A protein surface crowded with charged side chains poses a difficult problem in recognition. Its polar groups are already well served by water, so a binder must replace the hydrogen bonds it displaces while finding what nonpolar surface it can. The site in this case was such a surface, largely helical, on a stress-response A/B barrel domain-containing protein from Bacteroidia.

Target sequence: MIKHIAMFKFKAFDSAEEKEKYHNRLQNAFDGLEEKIPEIKFLQIGFDQLHSDASFDFIVNVDIENMDALPLYANHPEHLKAVSIVKEMVAERKVIDYEF

Starting antibody Fv: VH: EVQLQESGPSLVKPSQTLSLTCSVTGDSITKALRSWIRKFPGNKLEYMGYISGKGRTYYHPSLKSRISITRDTSKNQYYLQLNSVTTEDTATYYCARWANYYWGQGTSVTVSS VL: DIVLTQSPATLSVTPGDSVSLSCRASQSIGSNLHWYQQKSHESPRLLIKYANQLNSGIPSRFSGSGSGTDFTLSINSVETEDFGMYFCQQSFDEPYTFGGGTKLEIK

The predicted pose of the binder on its target:
């Protein structure tokens, strides 16, 4: 099993209303993604609640069957749809992948 | 084999609530997005909304004030409720599983006094 | 809302002809476009998912192409069982929407 974790720091939002709208779009884009992409064995997203200097804003935590399945996940049209939404608001992205 | 079956009234009076059931066999309703789709006279299709495997709902904006999609996981059923219907809600109603591989047979609903 | 425009509205052909059906999106939808067939008194049947992926059990005479805004469903050598309605549907952004349909009918 491969653990894929991506963390995102967002650009500044113009308003609290804009932030809430983008949070809803992200939740909707990832909701049910593990049901649409067979290679996903586990999926969890989270919005940071600590808001410290070291904090990022958003996390995607995914379990993939094996390394060979990782490109199938990454290039899946439903994943690319979610990526396009993230790209609208992301300022910084960090990723880690490891076998477990 | 995955099967979906719609059930409910075929005739509903204007201003009443339309209530439909989708009964699912061969698959758990917590496993995929569960959709309601309708086809109007004239072959126009409308995606009404869904309930996800985790229980989150999405509704078409034009229906959001009138629609409710719920489920009973112990019965492996999910439901459509559409309030305050008019004759313009006359359609064939389908339940479907993402990515719309599996559709029910459809149930024809007429809204008429 | 993302509008899908299907053309032509009706396509009259003789069995054995090869045809192409068009679906055009009002904005880019990547490859998140699906094709369905619906015959009279039947439920829709998924033919092509994600623009170009043939669904299991669908004859190889069906194929899909395109990305972004312009999509095509192709049927090589139309058979008598292929007559009916064809719809495209996008799953790129909510609300998910369908095209108005193309009727494939016998000439």
């Amino acid at each position: 099993m491969i653990k894929h974790i991506a963390m995102f720091k967002f650009k500044a939002f113009d308003s609290a209303e804009e932030k809430e709208k983008y949070h809803n779009r992200l939740q909707n884009a990832f909701d049910g993604l593990e049901e649409k992409i067979p290679e996903i064995k586990f999926l969890q997203i989270g919005f940071d609640q600590l808001h410290s200097d070291a904090s990022f804003d958003f996390i995607v935590n995914v379990d993939i069957e094996n390394m060979d399945a990782l490109p199938l996940y990454a290039n899946h049209p439903e994943h690319l749809k979610a990526v396009s939404i993230v790209k609208e608001m992301v300022a910084e992205r960090k990723v880690i992948d490891y076998e477990f | 084999e995955v099967q979906l079956q719609e059930s409910g009234p075929s005739l509903v009076k204007p201003s009443q609530t339309l209530s439909l059931t989708c009964s699912v066999t061969g698959d758990s309703i917590t496993k995929a997005l569960r959709s309601w789709i309708r086809k109007f006279p004239g072959n126009k299709l409308e995606y009404m909304g869904y309930i996800s495997g985790k229980g989150r709902t999405y509704y078409h904006p034009s229906l959001k004030s009138r629609i409710s999609i719920t489920r009973d996981t112990s019965k492996n059923q999910y439901y459509l409720q559409l309030n305050s219907v008019t004759t313009e809600d006359t359609a064939t109603y389908y339940c479907a599983r993402w990515a719309n591989y599996y559709w029910g047979q459809g149930t024809s609903v007429t809204v008429s006094s | 809302d993302i509008v899908l425009t299907q053309s032509p509205a009706t396509l009259s052909v003789t069995p054995g002809d090869s045809v192409s059906l068009s679906c055009r999106a009002s904005q880019s939808i990547g490859s998140n476009l699906h094709w369905y067939q619906q015959k009279s008194h039947e439920s829709p049947r998924l033919l092509i998912k994600y623009a170009n992926q043939l669904n299991s059990g669908i004859p190889s005479r069906f194929s899909g192409s395109g990305s972004g805004t312009d999509f095509t469903l192709s049927i090589n050598s139309v058979e008598t069982e292929d007559f009916g309605m064809y719809f495209c549907q996008q799953s790129f952004d909510e609300p998910y929407t369908f095209g108005g349909g193309t009727k494939l009918e016998i000439k």

All structures, and all gains, losses and ties in binding, were computational estimates rather than measurements. Binder residues are marked HC (heavy chain) or LC (light chain) and numbered sequentially along each chain; unmarked residues belong to the target. Each step mutated the template, the best design up to that point.

## Step 1: Three heavy-chain loops

HC L33E+R56K+W98Y replaced a leucine that grazed Asp31 and Lys36, an arginine that lay against Gln27 and formed a salt bridge with Asp31, and a tryptophan resting on Lys36. In this binder, the mutations left predicted binding essentially unaltered, and the template stayed. HC Glu33 paired with Lys36 and HC Tyr98 added a hydrogen bond to Glu78, but HC Lys56 only brushed Gln27 and Asn28. Gains and losses may have cancelled.

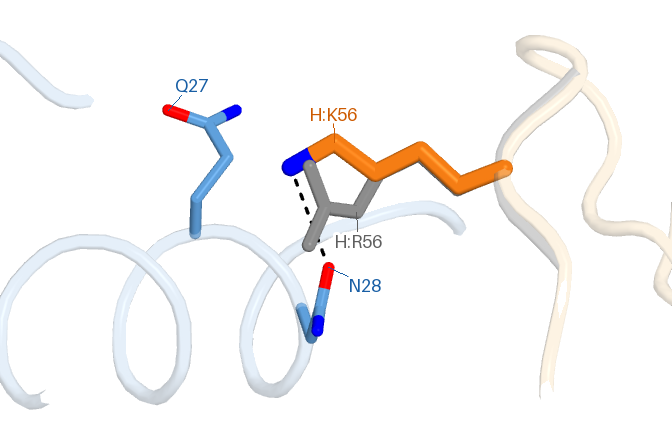
HC R56K near Gln27 and Asn28, with the old binder laid onto the new pose; old side chains are gray, new ones orange and target residues blue. Each close-up shows one of several predicted models, with close polar atoms joined by dashes; a bond that most other predictions lack is treated as absent in the text.

## Step 2: CDR-H2

HC S52F+K54R+R56G changed a serine hydrogen-bonded to Asp31, a lysine paired with Glu34, and the arginine paired with Asp31. Once these were made, the binder was predicted to grip more loosely than the template. HC Arg54 kept the Glu34 salt bridge and HC Phe52 lay over Asp31, Gly32 and Glu35, while HC Gly56 made no lasting contact. Covering the Asp31 carboxylate while removing its polar partners was probably costly.

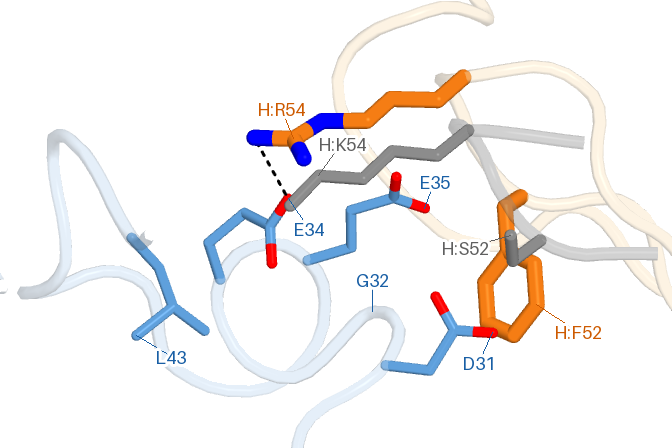
HC K54R and S52F beside Asp31, Gly32, Glu34 and Glu35.

## Step 3: Two acids and a serine

HC L33E+G53S+W98D altered the leucine near Lys36, a glycine without steady contacts, and the tryptophan on Lys36. Predicted affinity stayed about the same, and nothing was kept. HC Glu33 and HC Ser53 only skimmed the target, HC Asp98 lost touch, and HC Arg56 exchanged Asp31 for Asn28. Nearby opposite charges thus did not guarantee a salt bridge; the contacts left the tie unexplained.

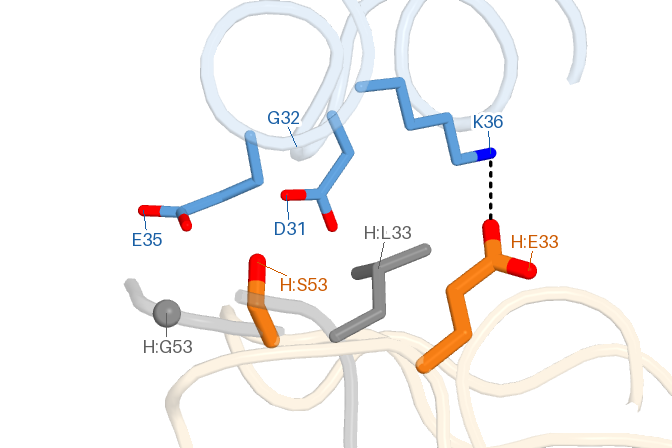
HC L33E and G53S with Asp31, Gly32, Glu35 and Lys36.

## Step 4: CDR-H1

HC K31R exchanged a lysine that lightly touched Glu35. The mutation did not appreciably alter modelled binding and was dropped. The arginine made equally little contact, suggesting a position too peripheral for the choice of base to matter.

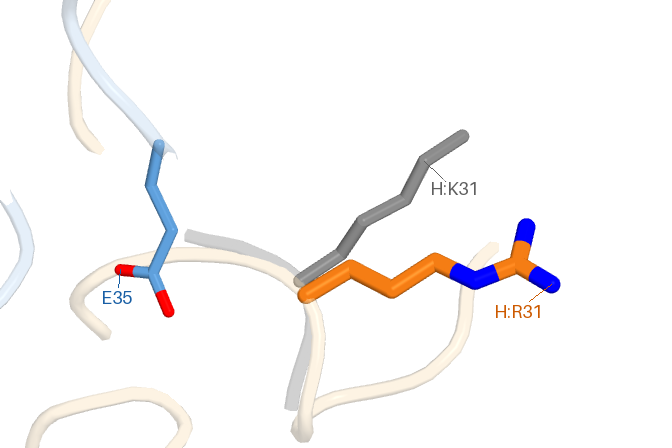
HC K31R near Glu35.

## Step 5: Two tyrosines and a serine

HC G53Y+R56S and LC E94Y replaced the free glycine, the arginine on Gln27 and Asp31, and a glutamate hydrogen-bonded to Asn28. With these in place, the binder was expected to hold far more loosely than the template. No reliable complex emerged. Added bulk or lost polar partners could have been responsible, but the causes were inseparable.

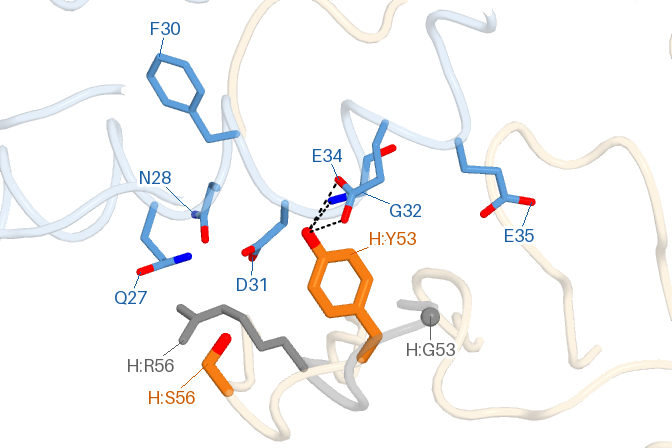
HC R56S and G53Y beside Gln27, Asn28, Asp31 and Glu35.

## Step 6: CDR-L2

LC Y50H replaced a tyrosine that lay across His76, Pro77 and Glu78 and hydrogen-bonded to Glu78. Predicted affinity fell sharply, and the binder could no longer be placed with confidence. Since this mutation stood alone, the loss was its own. The smaller, more polar imidazole probably could not both cover the proline and reach the carboxylate.

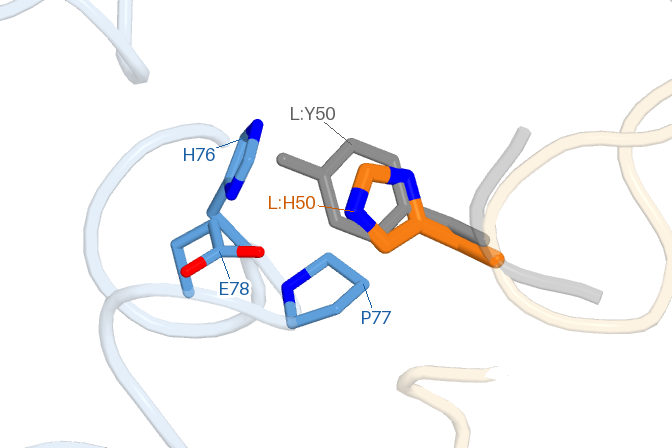
LC Y50H with His76, Pro77 and Glu78.

## Step 7: Methionine in CDR-L1

LC N32M removed an asparagine that rested on Pro77 and hydrogen-bonded to its backbone. In this binder, the mutation made little difference to computed binding and was not retained. The methionine settled against Pro77 and Glu78, while Lys81 traded a hydrogen bond with LC Tyr96 for one with the LC Phe92 backbone. Nonpolar contact apparently could substitute for the asparagine's bond.

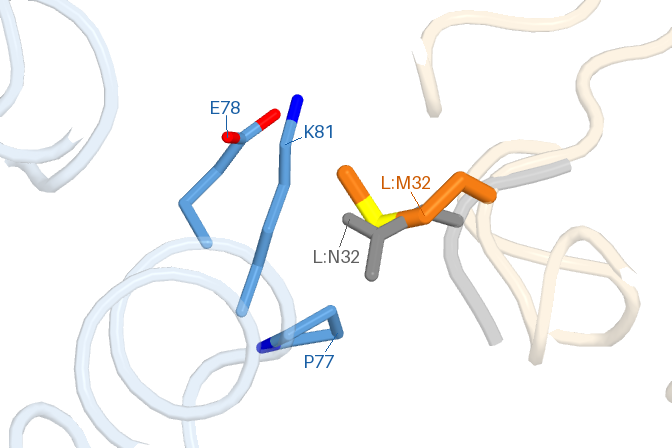
LC N32M with Pro77, Glu78 and Lys81.

## Step 8: Positions on both chains

HC L33E+W98Y and LC N32L changed the leucine and tryptophan near Lys36 and the asparagine on Pro77. Once these were made, the binder was predicted to grip more tightly, and it became the template. HC Glu33 formed a salt bridge with Lys36, HC Tyr98 contacted Lys36 and hydrogen-bonded to Glu78, and LC Leu32 lay between Pro77 and Lys81.

A proline ring and a lysine's methylene groups offer a nonpolar surface suited to leucine. The heavy-chain pair had also appeared in the tie of step 1, hinting that the leucine mattered, although no variant isolated it.

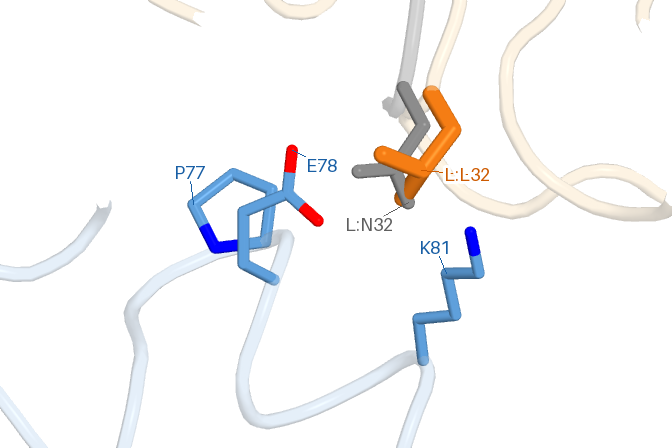
LC N32L with Pro77, Glu78 and Lys81.

## Step 9: Three smaller side chains

HC R56K+Y98N and LC F92L altered the arginine, now on Gln27 and Asp31 and bonded to Asn28, the tyrosine spanning Lys36 and Glu78, and a phenylalanine grazing Lys81 and Ser84. Expected affinity dropped steeply, and no trustworthy pose was found. Removing two aromatic rings together may have taken away too much contact surface.

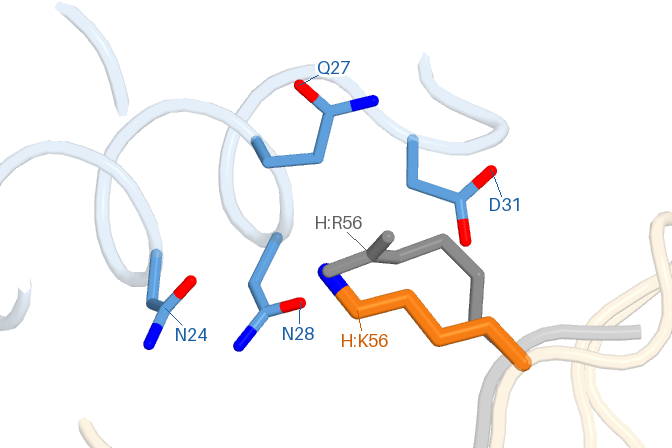
HC R56K near Gln27, Asn28 and Asp31, with the variant laid onto the earlier design's pose.

## Step 10: HC position 56

HC R56K alone replaced the arginine touching Gln27, Asn28 and Asp31. Predicted binding was essentially unchanged, and the template kept its arginine. The lysine preserved the Asn28 hydrogen bond, so either base seemed adequate. This pointed to the other mutations, or the combination, as the trouble in step 9.

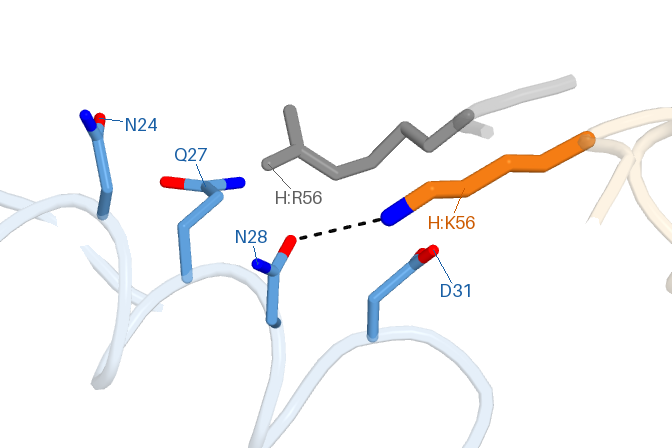
HC R56K with Asn24, Gln27, Asn28 and Asp31.

## Step 11: Proline, methionine and valine

HC G53P and LC L32M+Y50V changed a glycine just touching Glu35, the leucine on Pro77 and Lys81, and the tyrosine over His76, Pro77 and Glu78. The resulting binder was predicted to hold far more loosely than the template, with no dependable pose. Methionine had been tolerated in step 7, so suspicion fell on the lost tyrosine or on proline's restriction of the loop.

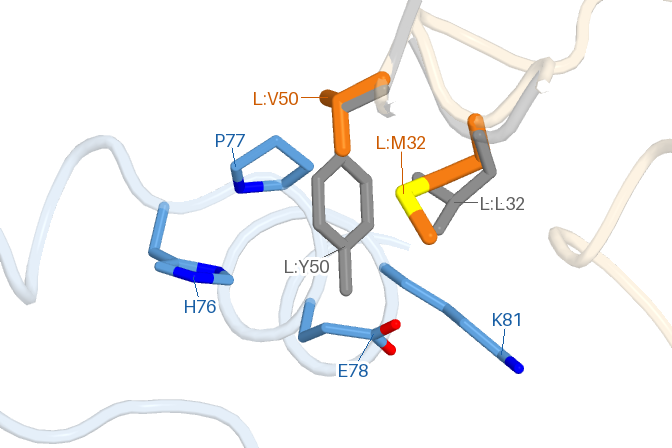
LC L32M and Y50V near His76, Pro77, Glu78 and Lys81, with the variant laid onto the earlier design's pose.

## Step 12: Arginine, histidine and leucine

HC A32R+R56H and LC Y50L replaced an alanine at the edge of Glu35, the arginine bonded to Asn28, and the tyrosine bonded to Glu78. Computed affinity decreased greatly, leaving the binding mode uncertain. Leucine offered neither a flat ring nor a hydroxyl, a plausible cause, though the heavy-chain mutations may have contributed.

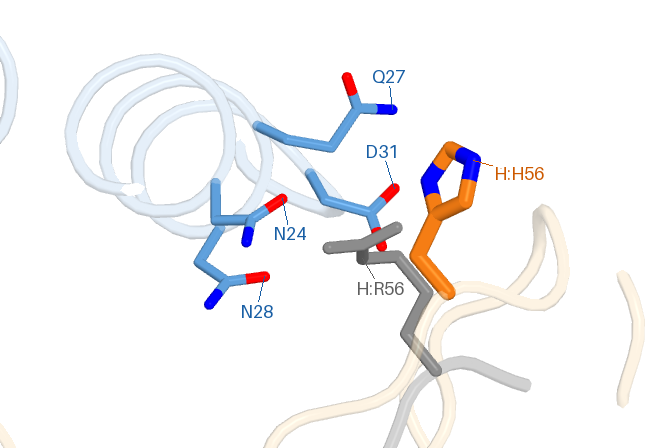
HC R56H near Asn24, Gln27, Asn28 and Asp31.

## Step 13: LC position 30

LC G30M added a side chain where glycine had made no steady contact. In this binder, the mutation boosted predicted binding, and it entered the template. The methionine reached Leu80 and Lys81, and LC Phe92 also came to rest on Lys81. The flexible, nonpolar chain probably extended the hydrophobic contact along this helix without sacrificing a polar bond.

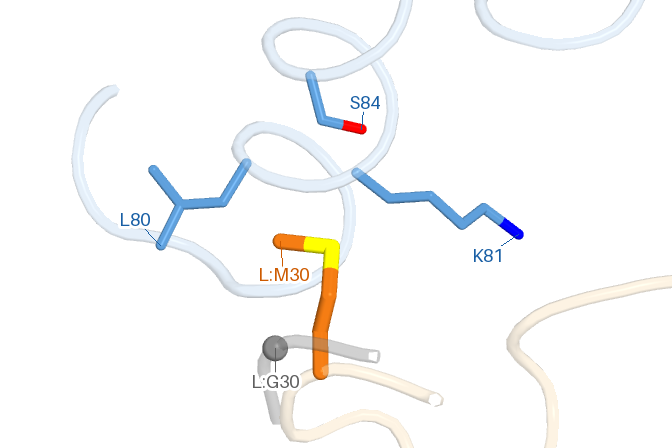
LC G30M with Leu80, Lys81 and Ser84.

## Step 14: Tyrosine, lysine and valine

HC A32Y+G53K and LC Y50V changed the alanine near Glu35, the glycine whose backbone now hydrogen-bonded to Glu35, and the tyrosine across His76, Pro77 and Glu78. Once these were made, the predicted grip was much weaker than the template's, and no credible complex remained. The result again fitted a need for LC Tyr50, although crowding near Glu35 could not be excluded.

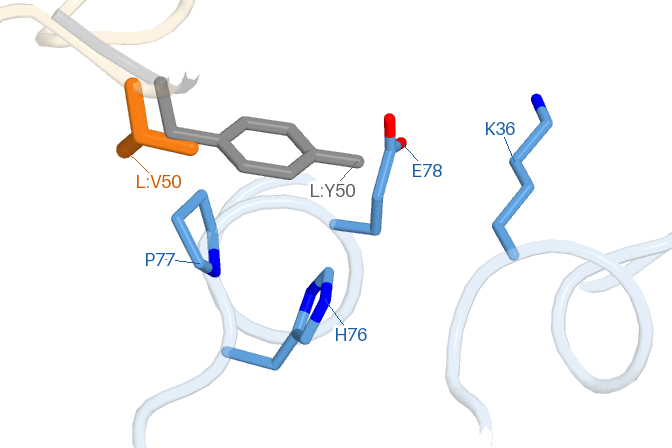
LC Y50V near His76, Pro77 and Glu78, with the variant laid onto the earlier design's pose.

## Step 15: CDR-H2 and CDR-L3

HC R56K+T57I and LC S91T replaced the arginine, by now paired with Asp31 again, a threonine without steady target contacts, and a serine whose backbone bonded to Lys81. Predicted affinity increased, and all three were carried forward. HC Lys56 engaged both Asn28 and Asp31, LC Thr91 kept the backbone bond, and HC Ile57 stayed clear of the target.

The β-branched residues may have steadied their loops, but the contacts explained little. The lysine alone had been neutral on an earlier template, and no single mutation could be credited.

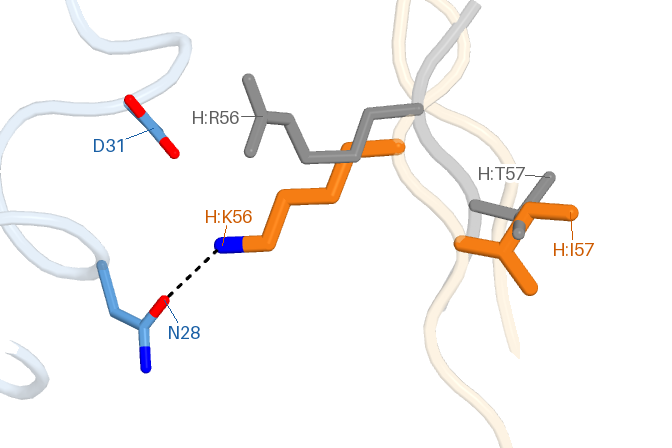
HC R56K and T57I with Asn28 and Asp31.

## Step 16: Three light-chain loops

LC L32I+Y50S+F92A altered the leucine on Pro77 and Lys81, the tyrosine over His76, Pro77 and Glu78, and the phenylalanine that met Lys81 with both ring and backbone. The mutations severely reduced predicted binding, and no pose could be trusted. Serine and alanine presumably left much of the helix uncovered.

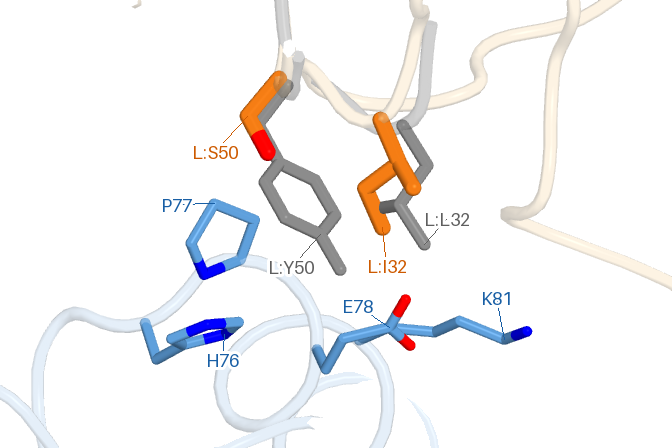
LC Y50S and L32I near His76, Pro77, Glu78 and Lys81, with the variant laid onto the earlier design's pose.

## Step 17: Glycine in CDR-L1

LC M30G removed the methionine, which now lay on Leu80, Lys81 and Ser84. The binder was then expected to grip more loosely than the template, so the methionine stayed. Glycine made no lasting contact. This reversal mirrored step 13 and supported a direct contribution from the side chain.

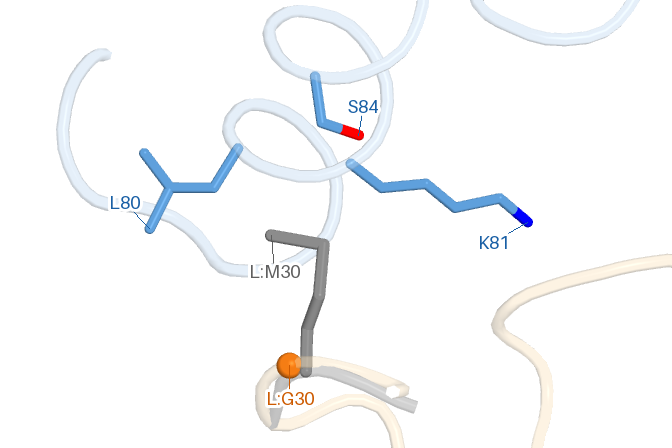
LC M30G with Leu80, Lys81 and Ser84.

## Step 18: Arginine, asparagine and serine

HC Y98R and LC M30N+T91S replaced the tyrosine on Lys36, the methionine on Leu80, Lys81 and Ser84, and the threonine bonded to Lys81. Predicted affinity fell a long way, and the template stood. HC Arg98 still lay against Lys36, bringing like charges together. LC Asn30 only grazed Lys81, and LC Ser91 lost the backbone bond. Repulsion and the weakened hold on Lys81 may both have contributed.

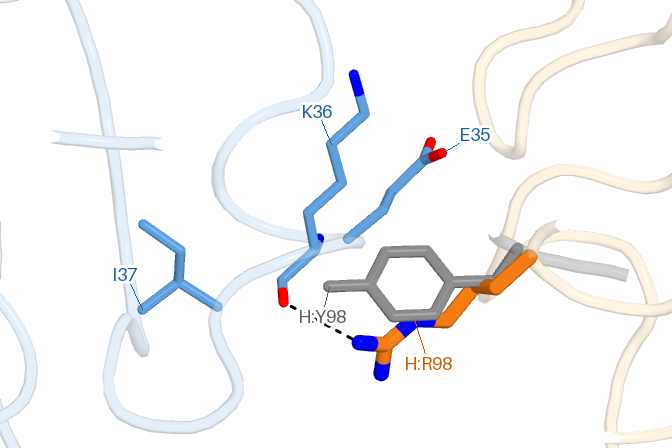
HC Y98R with Glu35, Lys36 and Ile37.

## What the site asked of a binder

The best design came from step 15 and combined HC L33E+R56K+T57I+W98Y with LC G30M+N32L+S91T. It had a confidently modelled interface and was predicted to bind far better than the starting antibody.

Final sequences: VH: EVQLQESGPSLVKPSQTLSLTCSVTGDSITKAERSWIRKFPGNKLEYMGYISGKGKIYYHPSLKSRISITRDTSKNQYYLQLNSVTTEDTATYYCARYANYYWGQGTSVTVSS VL: DIVLTQSPATLSVTPGDSVSLSCRASQSIMSLLHWYQQKSHESPRLLIKYANQLNSGIPSRFSGSGSGTDFTLSINSVETEDFGMYFCQQTFDEPYTFGGGTKLEIK

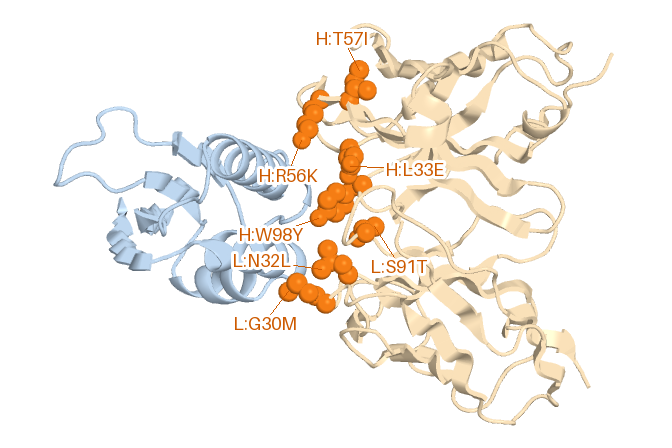
The final complex, with the target pale blue, the binder pale orange and side chains differing from the start as orange spheres.

On the light chain, the predictions favored broad cover of the stretch from His76 to Ser84. LC Tyr50 supplied a ring and a hydrogen bond to Glu78, and every variant lacking it fared far worse. Nonpolar side chains suited LC 30 and LC 32, with methionine at LC 30 the best-supported gain. Lys81 was held by its neighbors LC Met30, Leu32 and Phe92, and by backbone hydrogen bonds from LC 91 and LC 92.

On the heavy chain, they favored bases at HC 54 and HC 56, facing Glu34 and Asp31, and a tyrosine at HC 98 against Lys36. In the final model, HC Glu33, Gly53 and Lys54 bonded to Glu35 through their backbones, whereas the earlier salt bridge to Lys36 no longer appeared.

The predictions argued most clearly against replacing LC Tyr50 or stripping the side chain from LC 30. With less certainty, since these mutations came in groups, they disfavored depriving Asp31 of polar partners, putting bulky residues or proline at HC 53, enlarging HC Ala32, shrinking LC Phe92, and setting a positive charge against Lys36.